The target is the UPF0225 protein DBZ45_10145 from Actinomycetes: MTEPEPFSGNCPCLSGEQYADCCGRFHSGSADAATAEQLMRSRYSAFVLLHADYLLKTWHPSTRPSELEIDPGLEWRRLDILSVERGGPLDTEGTVEFKAHFRQDGVRGVHHETSRFLRVDRSWYYIDAVAVAVPLYR

The starting binder is an antibody Fv: VH: QVQLVQSGAEVKKPGASVKVSCKAFGYTFTSYFMHWVRQAPGQGLEWVGWIYPGNGKTRYAQKFQGRVTMTRDTSISTAYMELSRLRSDDTAVYYCARRYRLPYIDILIYWGQGTMVTVSS VL: DIQMTQSPSSVSASVGDRVTIACQASQSIPKWLNWYQQRPGKAPQLLIYKASTLHSGVPSRFSGSGSGTDFTLTINSLQPEDFATYYCQQSYSKPLTFGGGTKLEIK

Modelled complex:
Amino acid sequence: MTEPEPFSGNCPCLSGEQYADCCGRFHSGSADAATAEQLMRSRYSAFVLLHADYLLKTWHPSTRPSELEIDPGLEWRRLDILSVERGGPLDTEGTVEFKAHFRQDGVRGVHHETSRFLRVDRSWYYIDAVAVAVPLYR
Amino acid sequence: QVQLVQSGAEVKKPGASVKVSCKAFGYTFTSYFMHWVRQAPGQGLEWVGWIYPGNGKTRYAQKFQGRVTMTRDTSISTAYMELSRLRSDDTAVYYCARRYRLPYIDILIYWGQGTMVTVSS
Amino acid sequence: DIQMTQSPSSVSASVGDRVTIACQASQSIPKWLNWYQQRPGKAPQLLIYKASTLHSGVPSRFSGSGSGTDFTLTINSLQPEDFATYYCQQSYSKPLTFGGGTKLEIK
Repeated sequence: MTEPEPFSGNCPCLSGEQYADCCGRFHSGSADAATAEQLMRSRYSAFVLLHADYLLKTWHPSTRPSELEIDPGLEWRRLDILSVERGGPLDTEGTVEFKAHFRQDGVRGVHHETSRFLRVDRSWYYIDAVAVAVPLYR
Repeated sequence: QVQLVQSGAEVKKPGASVKVSCKAFGYTFTSYFMHWVRQAPGQGLEWVGWIYPGNGKTRYAQKFQGRVTMTRDTSISTAYMELSRLRSDDTAVYYCARRYRLPYIDILIYWGQGTMVTVSS
Repeated sequence: DIQMTQSPSSVSASVGDRVTIACQASQSIPKWLNWYQQRPGKAPQLLIYKASTLHSGVPSRFSGSGSGTDFTLTINSLQPEDFATYYCQQSYSKPLTFGGGTKLEIK
């Protein structure tokens, strides 16, 4: 994006770091995520910031859609990482279980997913969800 | 509950225009993509396009580019599809359909009852 | 545009039968495929999305499988309410495209 101001502030993934020092590095292409968890956090932030090109770039070709139209109507509130199986710097595959909390139309909801990741060469890619549940709350 | 209520049947002559409405109930109209899909009598389904009511952005199937206009009135939670220069092969039931709440998948979960548009001389 | 070809175009079956409906895409669409049921005079209703995930409230006798170009919808132990027309739809790219439909009739 050469015209809009870059996002500044705390990273949407709630790591506690500034965006520029956290997911912003991956979104700009100055670094690659070294672990499945880092990739997952960066993709969450991309959904928050509507970075569709980043989501496609980090999506494994075997499962990737040809284009994305991200729903801007979901207000993402919090990301909780619940478990990680493998996905470390020496692994070639891994899973990340998370809850992404949102609000839409005054209703709270939770996107609860266990996502699979694969490392091809030195790059991590999102594959698909092993399990998905989206309970709603009032 | 989510409900989409469409305007009544229309009979038009070739060359005319038709504007079908779709009023949304039970959810925040501006927060979800609204798709339009048509079905000729005895035929399958054909995607026409979408509008995002929150910002008015649209995308049309190439086949309809230049003849279709999708708009909305957020004050009454209503989407519109206008098709111009009608031909007899535009005779179809026109549906509005809301996209599912998943953030990126074009799954059409809630459908209006359909509006029959008949184009005949 | 991605063409979706369904077969058969119609099938006659009895209550209790197992029915399989095929859908083929003209190019790979990984698992970006949805299935809809349409009763006469009614709007389509979602059955399955992402090739194999049942929509909430859909009976477990419905199942979907496949990836790439070849997909199937299977109805186990057919019930009277299952006599309808079924459509596949790809969500891989725009325009969204549907199969030609499969009409399931009572024998």

The site centres on a long target loop from Trp59 to Leu74, including acidic Glu67, Glu69 and Asp71, with contributions from helical Phe47 and from Gln104 and Asp105. Binder residues always carry VH or VL here, and all others are the target's; numbering is sequential along each chain. Every structure and binding outcome below is computed, and none is measured.

The first step combines VH Tyr52Ile with VL Pro30Ser and is predicted to bind far worse than the start. Originally, VH Tyr52 lies against Pro72 and hydrogen-bonds to the Gly73 backbone, while VL Pro30 rests on Ser62 and Thr63. Isoleucine cannot make that bond, and serine may loosen CDR-L1, but the mutant cannot be placed reliably, so neither explanation can be checked.

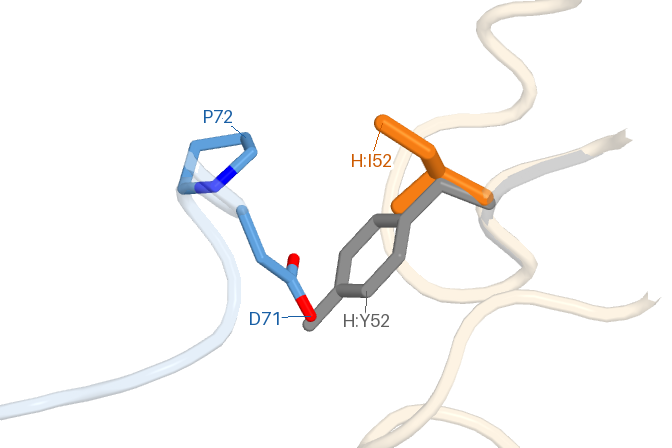
VH Tyr52Ile near target Asp71 and Pro72, with the old binder overlaid on the new pose, the old side chain gray, the new one orange and target residues blue. Throughout, dashed lines are the polar contacts of just the one model drawn; a bond that most other predictions lack is treated as absent in the text.

Back on the starting design, VH Phe33Tyr with VL Lys94Tyr greatly reduces predicted binding. VH Phe33 originally touches Pro72, and VL Lys94 lies along Glu67 and forms a salt bridge with Glu69. No trustworthy pose emerges. Losing a positive charge beside this acidic stretch is a plausible cause, though the mutations are not separated.

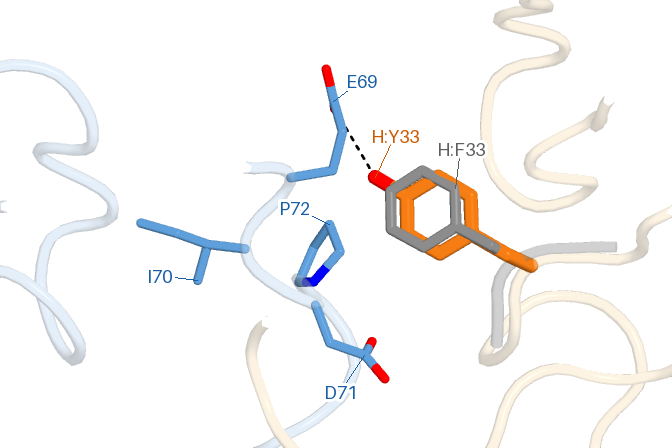
VH Phe33Tyr beside target Glu69, Ile70, Asp71 and Pro72.

VH Leu102Asn with VL Lys94Thr also underperforms badly in silico. The lysine is removed again, and a polar amide replaces a leucine that grazes Asp71, His111 and Val134. The new contacts are uncertain, but the repeated loss adds to the suspicion that the salt bridge matters.

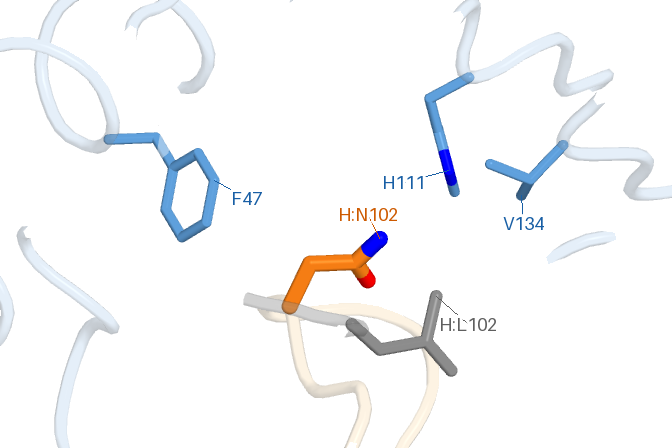
VH Leu102Asn with target Phe47, His111 and Val134.

Next, VL Trp32Val and VL Ser93His are predicted to destabilize the complex severely. VL Trp32 packs against Trp59 and Pro65 and hydrogen-bonds to the Thr63 backbone, whereas VL Ser93 only skims Ser66 and Glu67. Valine has neither the indole's breadth nor its donor, making it the likelier cause, although there is no dependable pose to inspect.

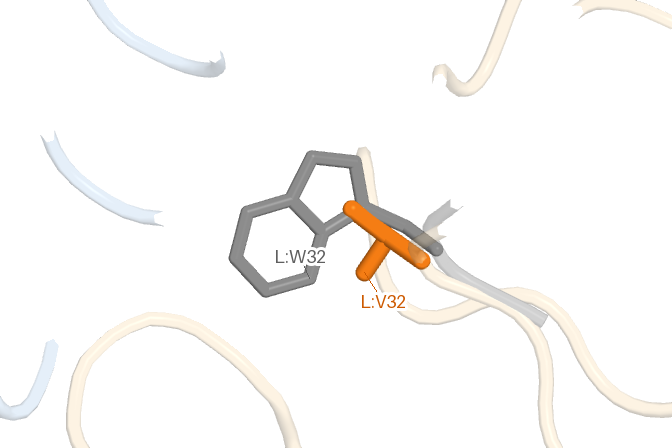
VL Trp32Val, with the old binder overlaid on the new pose and no target residue close enough to draw.

With VH Leu102Val and VL Pro30Gly, predicted binding is again sharply reduced. Valine shortens an already marginal side chain, and glycine gives up the ring that meets Ser62 and Thr63 while freeing the backbone. Either could contribute, and the binding geometry is unresolved. The start remains the best design so far.

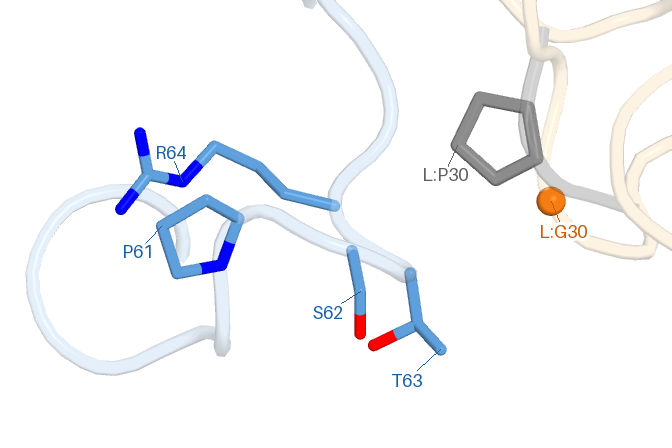
VL Pro30Gly beside target Pro61, Ser62, Thr63 and Arg64.

VH Arg101Lys with VL Thr53Asn is predicted to bind worse. The arginine brushes Leu74, Gln104, Val134 and Leu136; the lysine keeps the charge and settles against Leu74. VL position 53 makes no persistent target contact in either form. These contacts do not explain the decline.

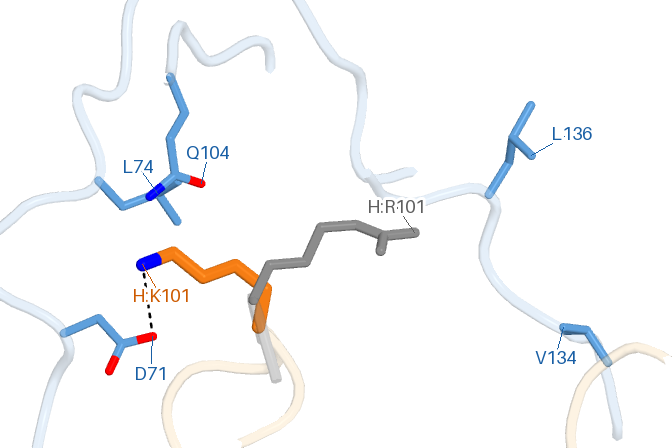
VH Arg101Lys among target Asp71, Leu74, Gln104, Val134 and Leu136.

VH Leu102Phe with VL His55Phe is predicted to bind better. Where the leucine only grazes the target, the new VH ring packs against His111, plausibly because a larger, flat side chain fills the gap. VL position 55 has no lasting contact before or after, though an indirect contribution remains possible. Both mutations are carried forward in the best design so far.

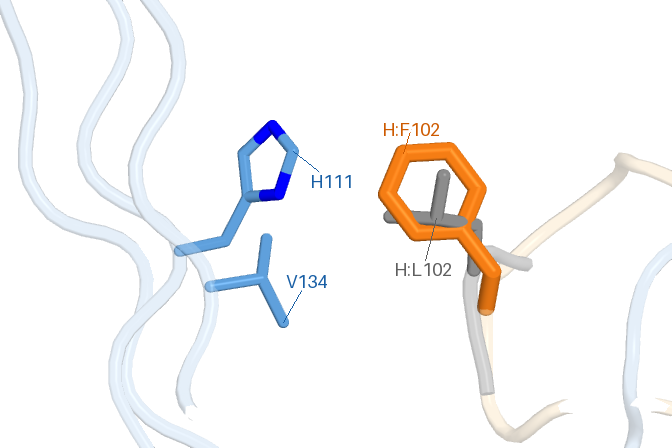
VH Leu102Phe with target His111 and Val134.

On that background, VH Arg99Lys and VL Ser93Lys reduce predicted binding. VH Arg99 hydrogen-bonds to the Glu69 backbone, but its replacement finds no stable partner, suggesting that guanidinium reach and geometry matter beyond charge. VL Lys93 gains packing against Ser66, yet backbone hydrogen bonds from VH Pro103 to Asp71 and from VL Tyr92 to Ser66 are lost. The pair is dropped.

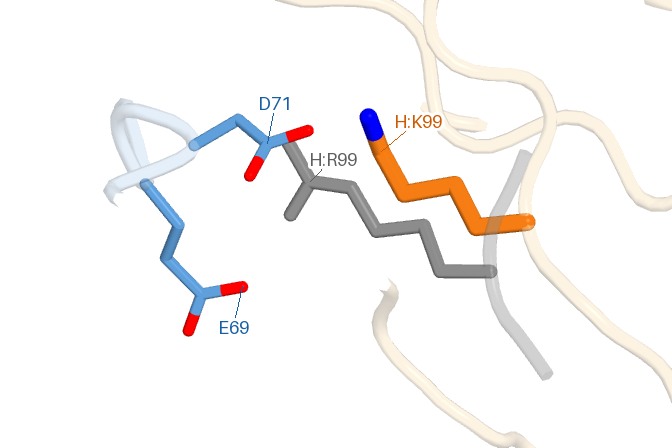
VH Arg99Lys near target Glu69 and Asp71.

The step pairing VH Arg101Gln with VL Ser93Arg underperforms by a wide margin in silico. In the best design so far, VH Arg101 lies against target Phe102 and Gln104; glutamine meets target Phe102 and Leu74 instead. VL Arg93 stays as peripheral as the serine. Elsewhere, VH Tyr100 gains Val134 and VH Phe33 loses Pro72. Such modest shifts hardly account for so large a decline.

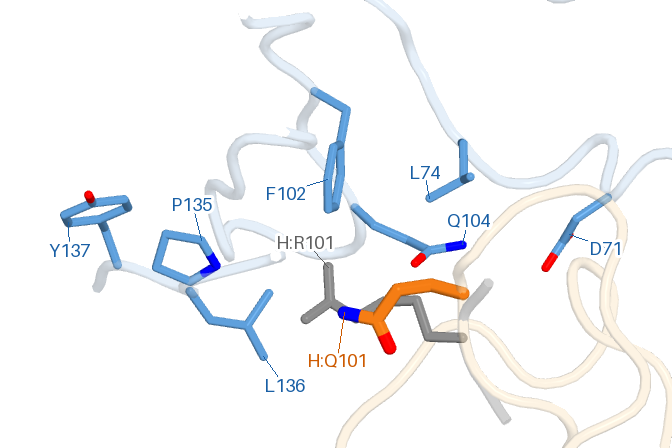
VH Arg101Gln with nearby target residues including Asp71, Leu74, Phe102 and Gln104.

VL Pro30Leu and VL Ser93Ala are predicted to destabilize the complex. Leucine still rests on Ser62 and Thr63, and alanine still skims Ser66 and Glu67, so the contacts offer no explanation. Proline's restraint on the backbone may matter, which would fit the serine and glycine variants too, but none is tested alone.

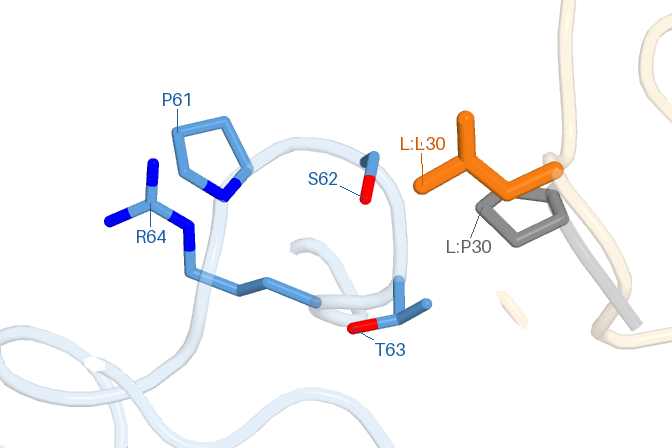
VL Pro30Leu beside target Pro61, Ser62, Thr63 and Arg64.

After VH Pro103Arg and VH Tyr110Glu, predicted binding is essentially unchanged. The arginine keeps the proline's contact with Phe47, exchanges Leu74 for Trp76 and loses the backbone hydrogen bond with Asp71. Its long aliphatic stem may supply comparable packing. The glutamate gives up only a glancing contact with Arg138. Neither mutation is kept.

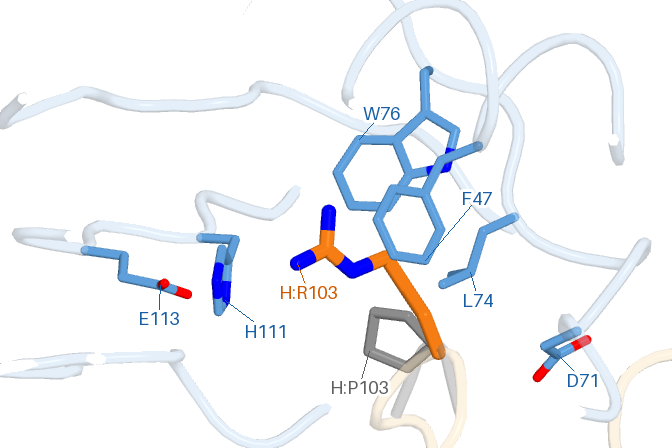
VH Pro103Arg among target residues including Phe47, Asp71, Leu74 and Trp76.

VH Arg101Thr with VL Tyr92Asp outperforms the best design so far in silico. In place of the arginine's packing against target Phe102 and Gln104, threonine hydrogen-bonds to Asp71 and nestles against it and Leu74. VL Asp92 preserves the tyrosine's packing on Pro65 and Ser66, adding side-chain hydrogen bonds to Ser66 and backbone pairing with Glu67. VH Tyr100 also reaches Tyr137, and VL Ser93 closes on Glu67. Short polar groups seem to suit both spots, though their shares are unknown. Both are carried forward.

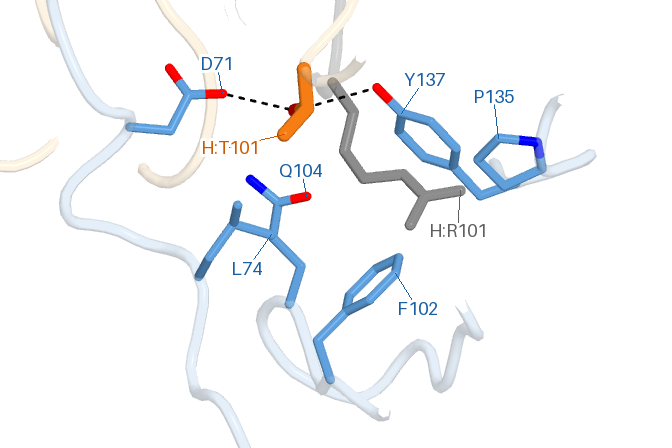
VH Arg101Thr with target residues including Asp71, Leu74, Phe102 and Gln104.

Adding VH Ser31Gln and VH Arg98Trp gives a design predicted to bind worse. The serine's backbone hydrogen bond to Gln104 gives way to a glutamine bond to the Asp105 backbone, and tryptophan loses the arginine's light touch on Arg138. CDR-H3 contacts shift widely: VH Arg99 gains a salt bridge with Glu69, and packing appears at Val134 and Pro135, but VH Tyr100, VH Thr101 and VH Tyr104 lose Tyr137, Leu74 and Leu68 respectively. The losses may outweigh the gains, and the pair is set aside.

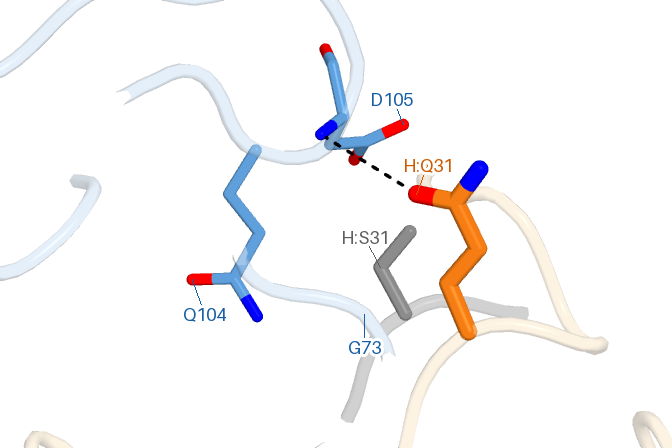
VH Ser31Gln near target Gly73, Gln104 and Asp105.

With VH Ser31Thr and VH Phe33Tyr, predicted binding is improved. Threonine gives up the bond to Gln104 and only brushes Asp71 and Gly73. Tyrosine keeps the ring on Pro72, adds packing against Asp71 and hydrogen-bonds to the Ile70 backbone, making it the more visible, though unisolated, contributor. Its presence here suggests that the earlier loss with VH Phe33Tyr owes more to VL Lys94Tyr, although the backgrounds differ. Both mutations are kept.

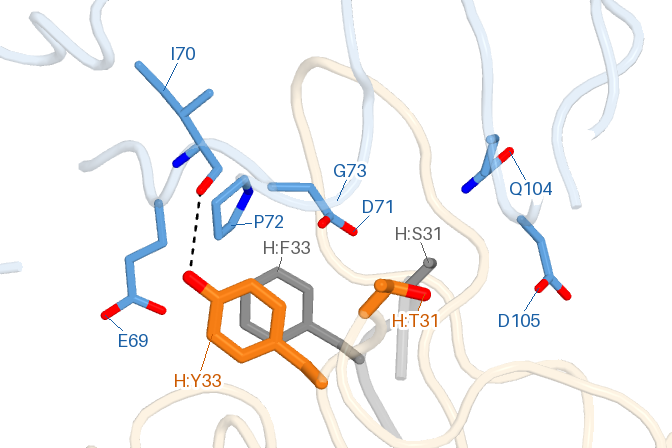
VH Phe33Tyr and VH Ser31Thr with target Glu69 through Gly73, Gln104 and Asp105.

The overall best design carries VH Ser31Thr, VH Phe33Tyr, VH Arg101Thr, VH Leu102Phe, VL His55Phe and VL Tyr92Asp: VH: QVQLVQSGAEVKKPGASVKVSCKAFGYTFTTYYMHWVRQAPGQGLEWVGWIYPGNGKTRYAQKFQGRVTMTRDTSISTAYMELSRLRSDDTAVYYCARRYTFPYIDILIYWGQGTMVTVSS VL: DIQMTQSPSSVSASVGDRVTIACQASQSIPKWLNWYQQRPGKAPQLLIYKASTLFSGVPSRFSGSGSGTDFTLTINSLQPEDFATYYCQQSDSKPLTFGGGTKLEIK

It is predicted to bind far better than the start, with a confidently modelled interface. CDR-H3 now engages the target's C-terminal tail: VH Phe102 lies against Tyr137 rather than His111, and VH Arg98 and VH Thr101 hydrogen-bond to the Arg138 backbone.

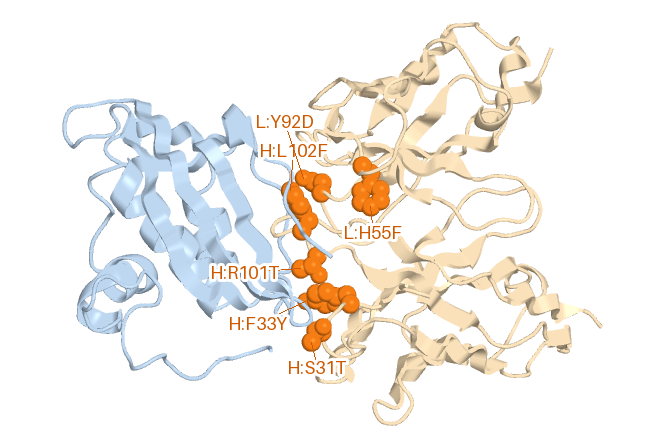
The whole final complex, with the target pale blue, the binder pale orange and side chains that differ from the start as orange spheres.

For this target, the predictions favor a binder that follows the long loop and satisfies its exposed backbone. That means a broad aromatic donor like VL Trp32 by Trp59, Thr63 and Pro65, a short acceptor like VL Asp92 at Ser66, and VH Arg99 at the Glu69 backbone. Positive charges at VH Arg59 and VL Lys94 complement the acidic stretch, supported by VH Trp50, while VH Tyr33 and VH Tyr52 cover Pro72 and VH Thr28 bonds to Asp105. In CDR-H3, the favored pattern is a small hydroxyl residue at VH 101 for Asp71, aromatics at VH 100 and VH 102 for the tail, and VH Tyr104 against Phe47 and Trp59; VH 103 appears to accept proline or arginine.

With the caution that every mutation is tested in a pair, the predictions argue against shrinking VL Trp32 or VH Tyr52, neutralizing VL Lys94, replacing VL Pro30 or VL Ser93, or treating lysine as interchangeable with arginine.